# Fitting a nanobody to the strands of an Acaryochloris transposase domain

This site asks a binder to cover hydrophobic side chains on a set of β-strands while accommodating the polar and charged groups among and around them. The target is the transposase IS111A/IS1328/IS1533 N-terminal domain-containing protein from Acaryochloris, possibly just one domain of it.

Target sequence: MKRRQVIVPKEIALNSSLRQQSYEGKNLFIGIDGHKYTYSVAVVMEGGLVKKWQTLVDPVKLAHQLTAYFPKALLHSVYEAGFSGFILHRQLTNVGIANQVVNAASIETTV

Starting nanobody: QVQLQESGGGLVQAGGSLRLSCAASRSLDSIALINWYRQPPGMQRELVATISNDGSTNYADSVKGRFTISRDRARNTVYLQMNSLKPEDTGVYYCNALVPLGSAFDLKLYWGQGTQVTVSS

Folding the sequences together gives this model.
Amino acid sequence: MKRRQVIVPKEIALNSSLRQQSYEGKNLFIGIDGHKYTYSVAVVMEGGLVKKWQTLVDPVKLAHQLTAYFPKALLHSVYEAGFSGFILHRQLTNVGIANQVVNAASIETTV
Amino acid sequence: QVQLQESGGGLVQAGGSLRLSCAASRSLDSIALINWYRQPPGMQRELVATISNDGSTNYADSVKGRFTISRDRARNTVYLQMNSLKPEDTGVYYCNALVPLGSAFDLKLYWGQGTQVTVSS
């Protein structure tokens, strides 16, 4: 620790631990915007934005990322119910994500 | 952008019922999820029930079988029917809207002001 350069100060390490524990039992809402080759992902909770990122279109990889970033959280997915949505829904369900799929009208346009 | 107004709170004896309303300032079809939260005295807010714009619902385990979330799309209003109320259901109830701003990547939460529910023994 102090034999290294400033790697992880005590305050930062405590904040990292608290972030992991503070997600336990919290309701997080995951917005997924699908593009031809990428997912754009946003996670929000009661207080606002938690995290945003992009990843390749890979439902299994995305499901694992979500459980790794937010252990023990109550995850709710929010995305279009298009063709790829059913595959994504299954993979999210397989990792225990409590999810709701919304219709395209709420995300893109009126259907 | 979205205004939410809760109503229907009050004082009720244990075993009684109340129906809460959440009126939205825009079409429910343009809102991804409407949630009911509650905040018991001296405790953190907790999610109680959720309804998506396709009508699917979810409930916290503590209220399953007693509470029902529903909607009236013509009035842009979401309801929480609360039956078999217990003193532990006491708290401020808030509705909240999860709104995509052009895409699911730009999500925003809007909160109502809350309505008090008090369940006496």

Numbering is sequential along each chain, not by an antibody scheme. All structures and binding effects here are computed, so they are plausible estimates rather than measurements.

Initially, the binder's CDR3 lies across the strands, CDR1 covers target F29, and CDR2 reaches target N103. Each substitution is made in the binder's parent sequence, the best design so far.

## Round 1: F105L

Per the model, F105L probably leaves recognition of the target intact. In CDR3, leucine keeps target S40 and V41 and trades K52 for D33 and A42. The aromatic ring appears dispensable, but with no clear gain the parent sequence stays.

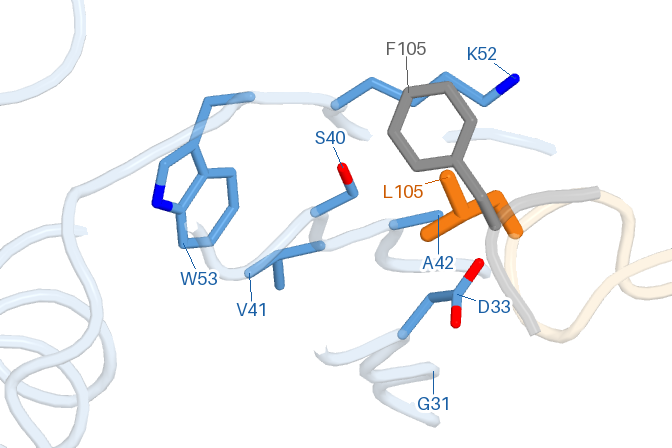
F105L near target S40, V41 and K52, with the old side chain gray, the new one orange and target residues blue. Throughout, dashed lines are the polar contacts of just the one model drawn; the discussion ignores those that don't recur across predictions.

## Round 2: L98F

With L98F, the predicted association deteriorates sharply. This CDR3 leucine rests against target F29 and V78, whereas the phenylalanine variant cannot be placed reliably. The ring may be the wrong shape for that space, and leucine stays.

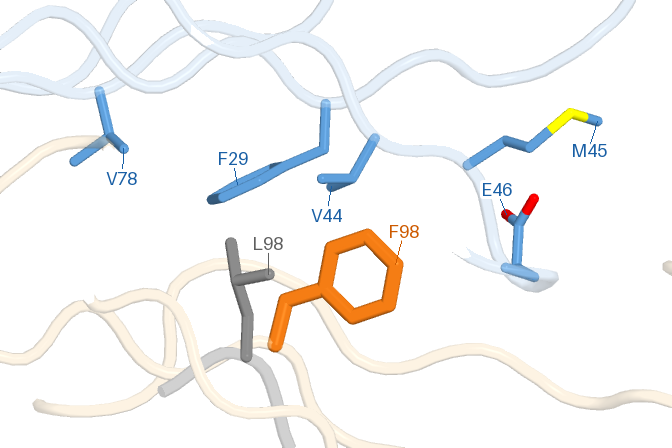
L98F with target F29, V44 and V78.

## Round 3: N35Q

The N35Q variant, modelled on the target, seems no different as a binder and is set aside. Either amide lies against target F29, so this CDR1 position apparently tolerates an extra methylene.

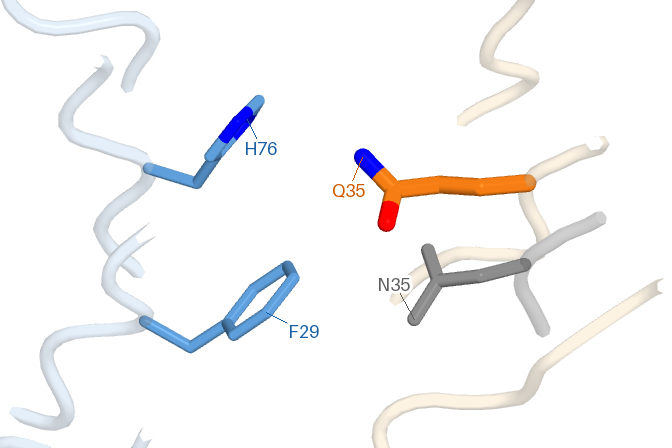
N35Q with target F29 and H76.

## Round 4: L33I

Modelling suggests that with L33I the binder retains its affinity. In CDR1, isoleucine gives up target Q100 but still covers F29 and V78, presumably the hydrophobic contacts that matter. The parent sequence is unchanged.

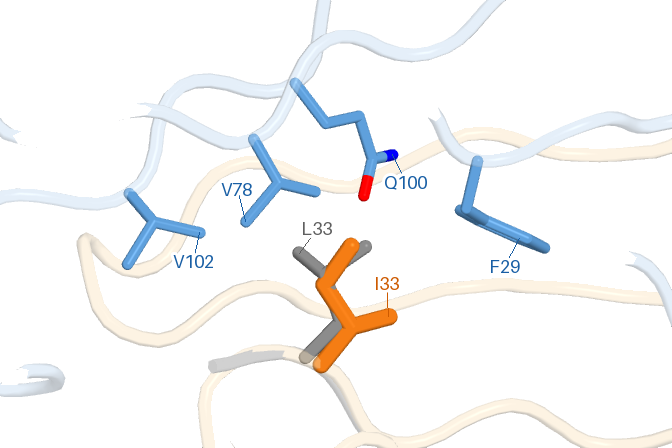
L33I with target F29, V78 and Q100.

## Round 5: D29R

D29R probably preserves recognition, according to the model. The CDR1 aspartate only grazes target S106, and arginine finds no lasting partner. Charge seems to matter little at this edge, and aspartate stays.

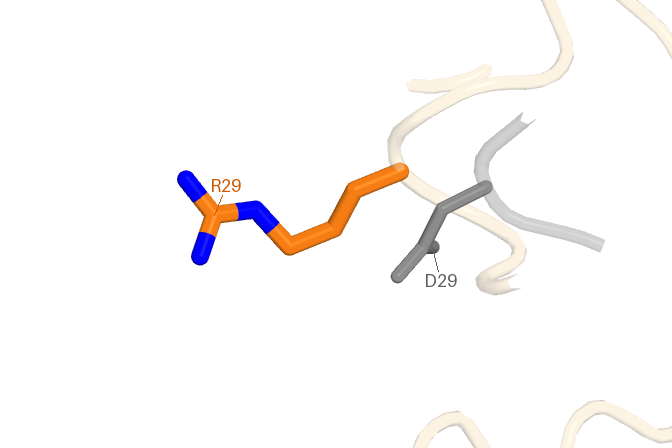
D29R, with no target residue near enough to draw.

## Round 6: S56G

With S56G, the computed association improves, and the substitution joins the parent sequence. Serine and glycine both merely brush target Q100, so the contacts do not explain the gain. Glycine may allow CDR2 a backbone conformation that serine disfavors.

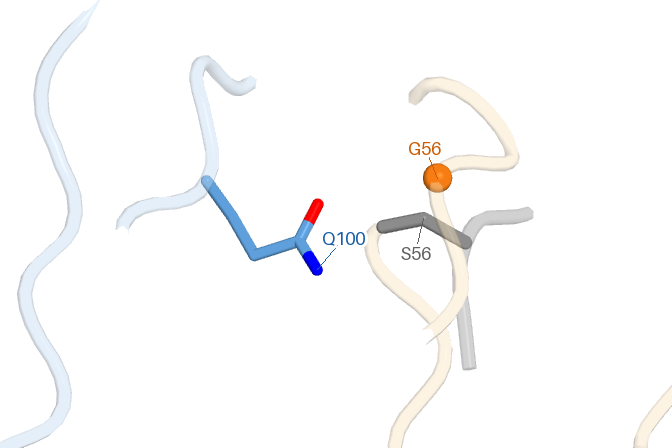
S56G beside target Q100.

## Round 7: L98M

The L98M variant is modelled as a much weaker binder and is dropped. Leucine's packing against target F29 and V78 gives way to a complex too uncertain to interpret. Since methionine and phenylalanine are both hydrophobic, I suspect the site needs leucine's compact, branched shape.

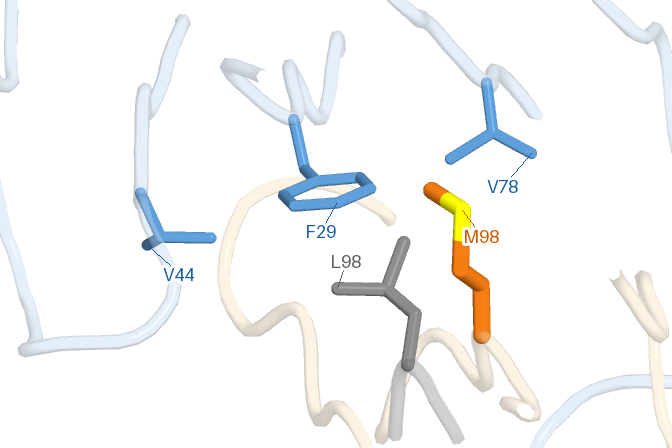
L98M with target F29, V44 and V78.

## Round 8: N53H

Modelling suggests that N53H costs affinity. The CDR2 asparagine hydrogen-bonds to the backbone of target N103. With histidine, the binder shifts and this position instead meets target Q100, through packing and a backbone hydrogen bond. That is apparently a poor exchange, so asparagine stays.

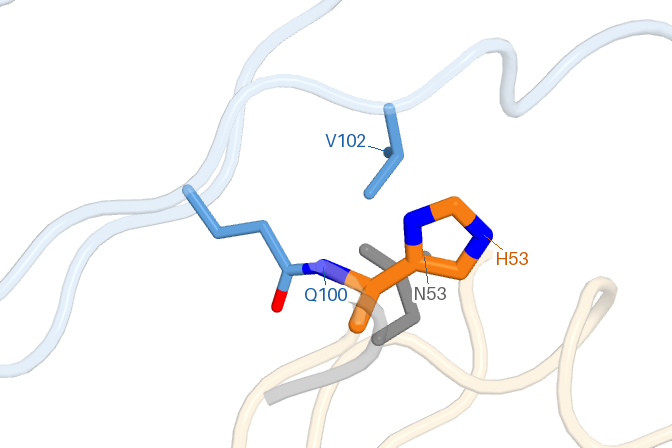
N53H with target Q100 and V102, the old binder superimposed on the new pose.

## Round 9: D54G

Per the model, D54G probably enhances recognition greatly, and it is carried forward. Aspartate lies against target N103 and hydrogen-bonds to it, while glycine hardly reaches it. However, binder S52 gains a hydrogen bond to target Q100. Removing the side chain may let CDR2 settle in a way that outweighs the lost bond.

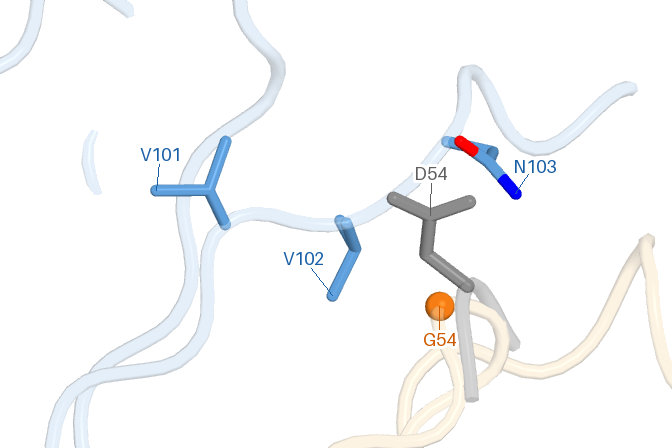
D54G with target V101, V102 and N103.

## Round 10: G56S

With G56S, the modelled association deteriorates severely, so glycine stays. The restored serine still only skims target Q100, but binder S52 loses its hydrogen bond to that residue, and binder L47 leaves target H76. Position 56 seems to act indirectly, through the shape of the loop.

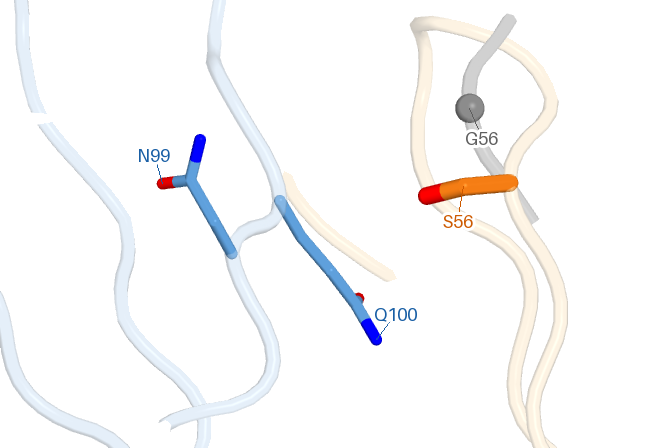
G56S with target N99 and Q100.

## Round 11: N35H

The N35H variant appears a weaker binder in the model and is not kept. Histidine still contacts target F29, but binder L33 no longer does, and binder F105 loses a backbone hydrogen bond to target K52. A rigid ring may disturb neighboring packing more than an amide does.

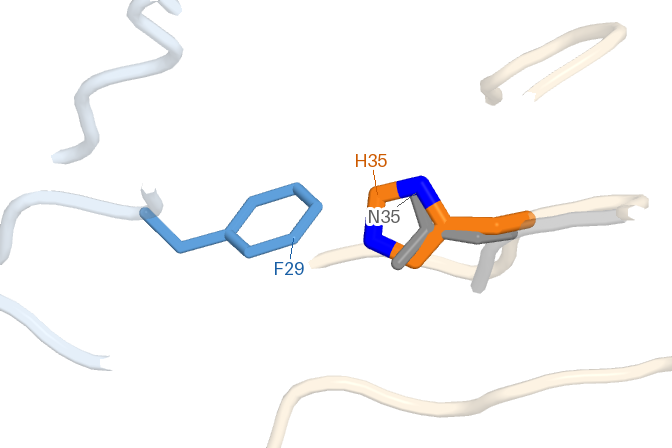
N35H beside target F29.

## Round 12: N35E

Upon N35E, the binder is predicted to lose affinity, and asparagine stays. Glutamate makes only glancing contact with target F29 and H76, and binder L33 again comes off target F29. Similarly sized glutamine is tolerated, albeit in an earlier parent sequence, which points to the cost of a charge beside this hydrophobic patch.

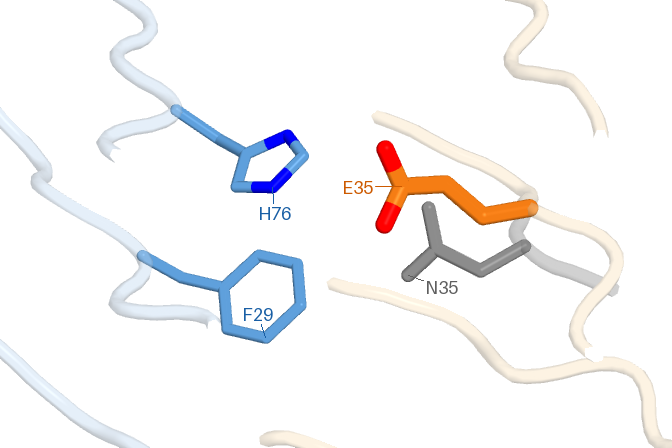
N35E with target F29 and H76.

## Round 13: G54Y

G54Y probably impairs recognition, by the model's account. Tyrosine restores packing against target N103, yet the hydrogen bond from binder S52 to target Q100 disappears. As with aspartate, a side chain here seems to hinder the seating of CDR2, and glycine is retained.

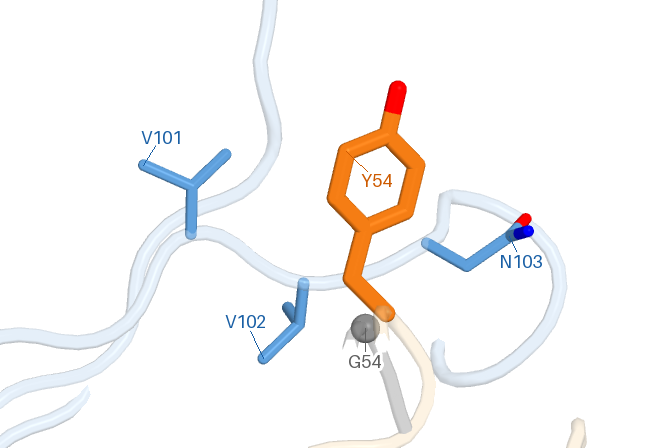
G54Y with target V101, V102 and N103.

## Round 14: N53K

With N53K, the predicted association weakens drastically, and the variant is discarded. Lysine loses both the packing and the backbone hydrogen bond at target N103, and scarcely reaches target E80. Together with histidine, this suggests that the short amide has the geometry to meet that backbone.

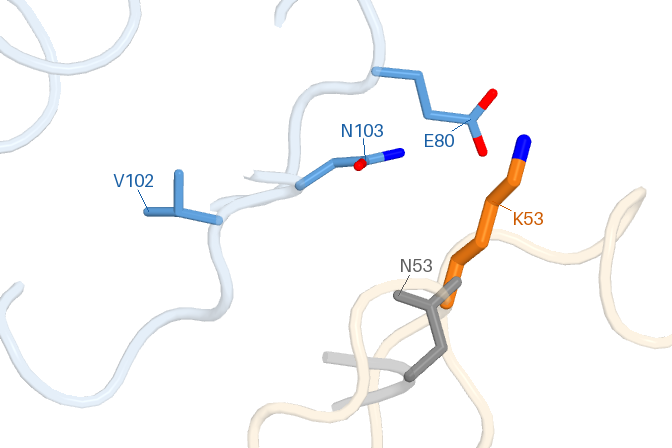
N53K with target E80, V102 and N103.

## Round 15: A104L

The A104L variant, modelled in the complex, seems a stronger binder and becomes the parent sequence. In CDR3, alanine touches target G31 and D33. Leucine keeps both and extends to target I32, V78, Y79, E80, V102 and I107, probably filling a largely hydrophobic hollow that a methyl group leaves open.

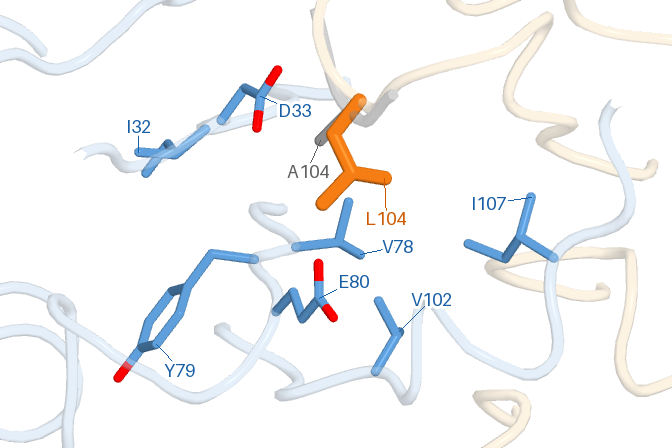
A104L with target I32, V78, Y79, V102 and I107.

## Round 16: N58S

Modelling suggests that N58S leaves affinity about where it is. A marginal contact with target A98 gives way to an equally marginal one with target Q100. This CDR2 position seems peripheral, and the substitution is not adopted.

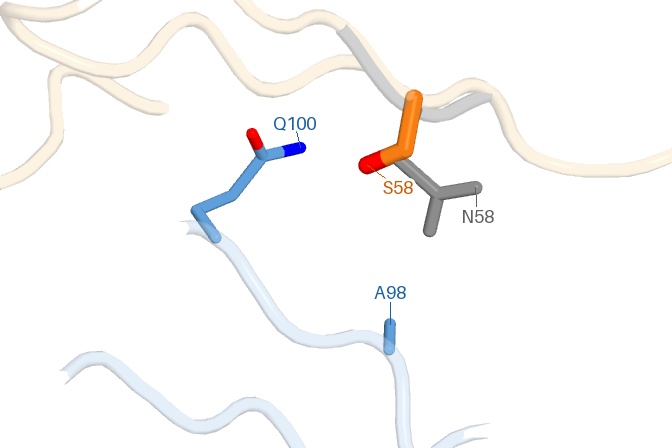
N58S with target A98 and Q100.

## The resulting design

The best design is D54G+S56G+A104L, predicted to be far better than the start, with a confidently modelled interface.

Final sequence: QVQLQESGGGLVQAGGSLRLSCAASRSLDSIALINWYRQPPGMQRELVATISNGGGTNYADSVKGRFTISRDRARNTVYLQMNSLKPEDTGVYYCNALVPLGSLFDLKLYWGQGTQVTVSS

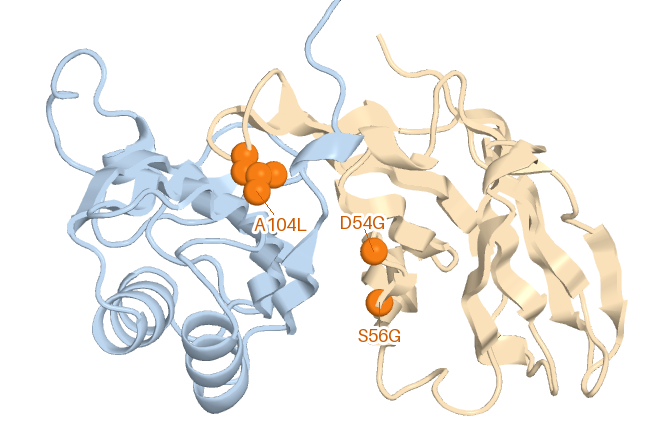
The final complex, with the target pale blue, the binder pale orange and the side chains that differ from the start as orange spheres.

## What this target wants

The predictions favor well-fitted hydrophobic side chains over the strands: leucine at binder position 98 against target F29, leucine or isoleucine at binder 33, and leucine rather than alanine at binder 104. Binder 105 accepts phenylalanine or leucine. Salt bridges from binder R45 to target E46 and binder D106 to target K52 complete the modelled interface, though no round tests them.

In the binder's CDR2, they favor asparagine at 53, bonded to the backbone of target N103, and glycines at 54 and 56, which appear to let binder S52 bond to target Q100. Binder 35 does best with a neutral amide.

On the binder, the predictions argue against phenylalanine or methionine at 98, histidine or glutamate at 35, histidine or lysine at 53, and restoring side chains at 54 or 56, even where one adds a direct contact.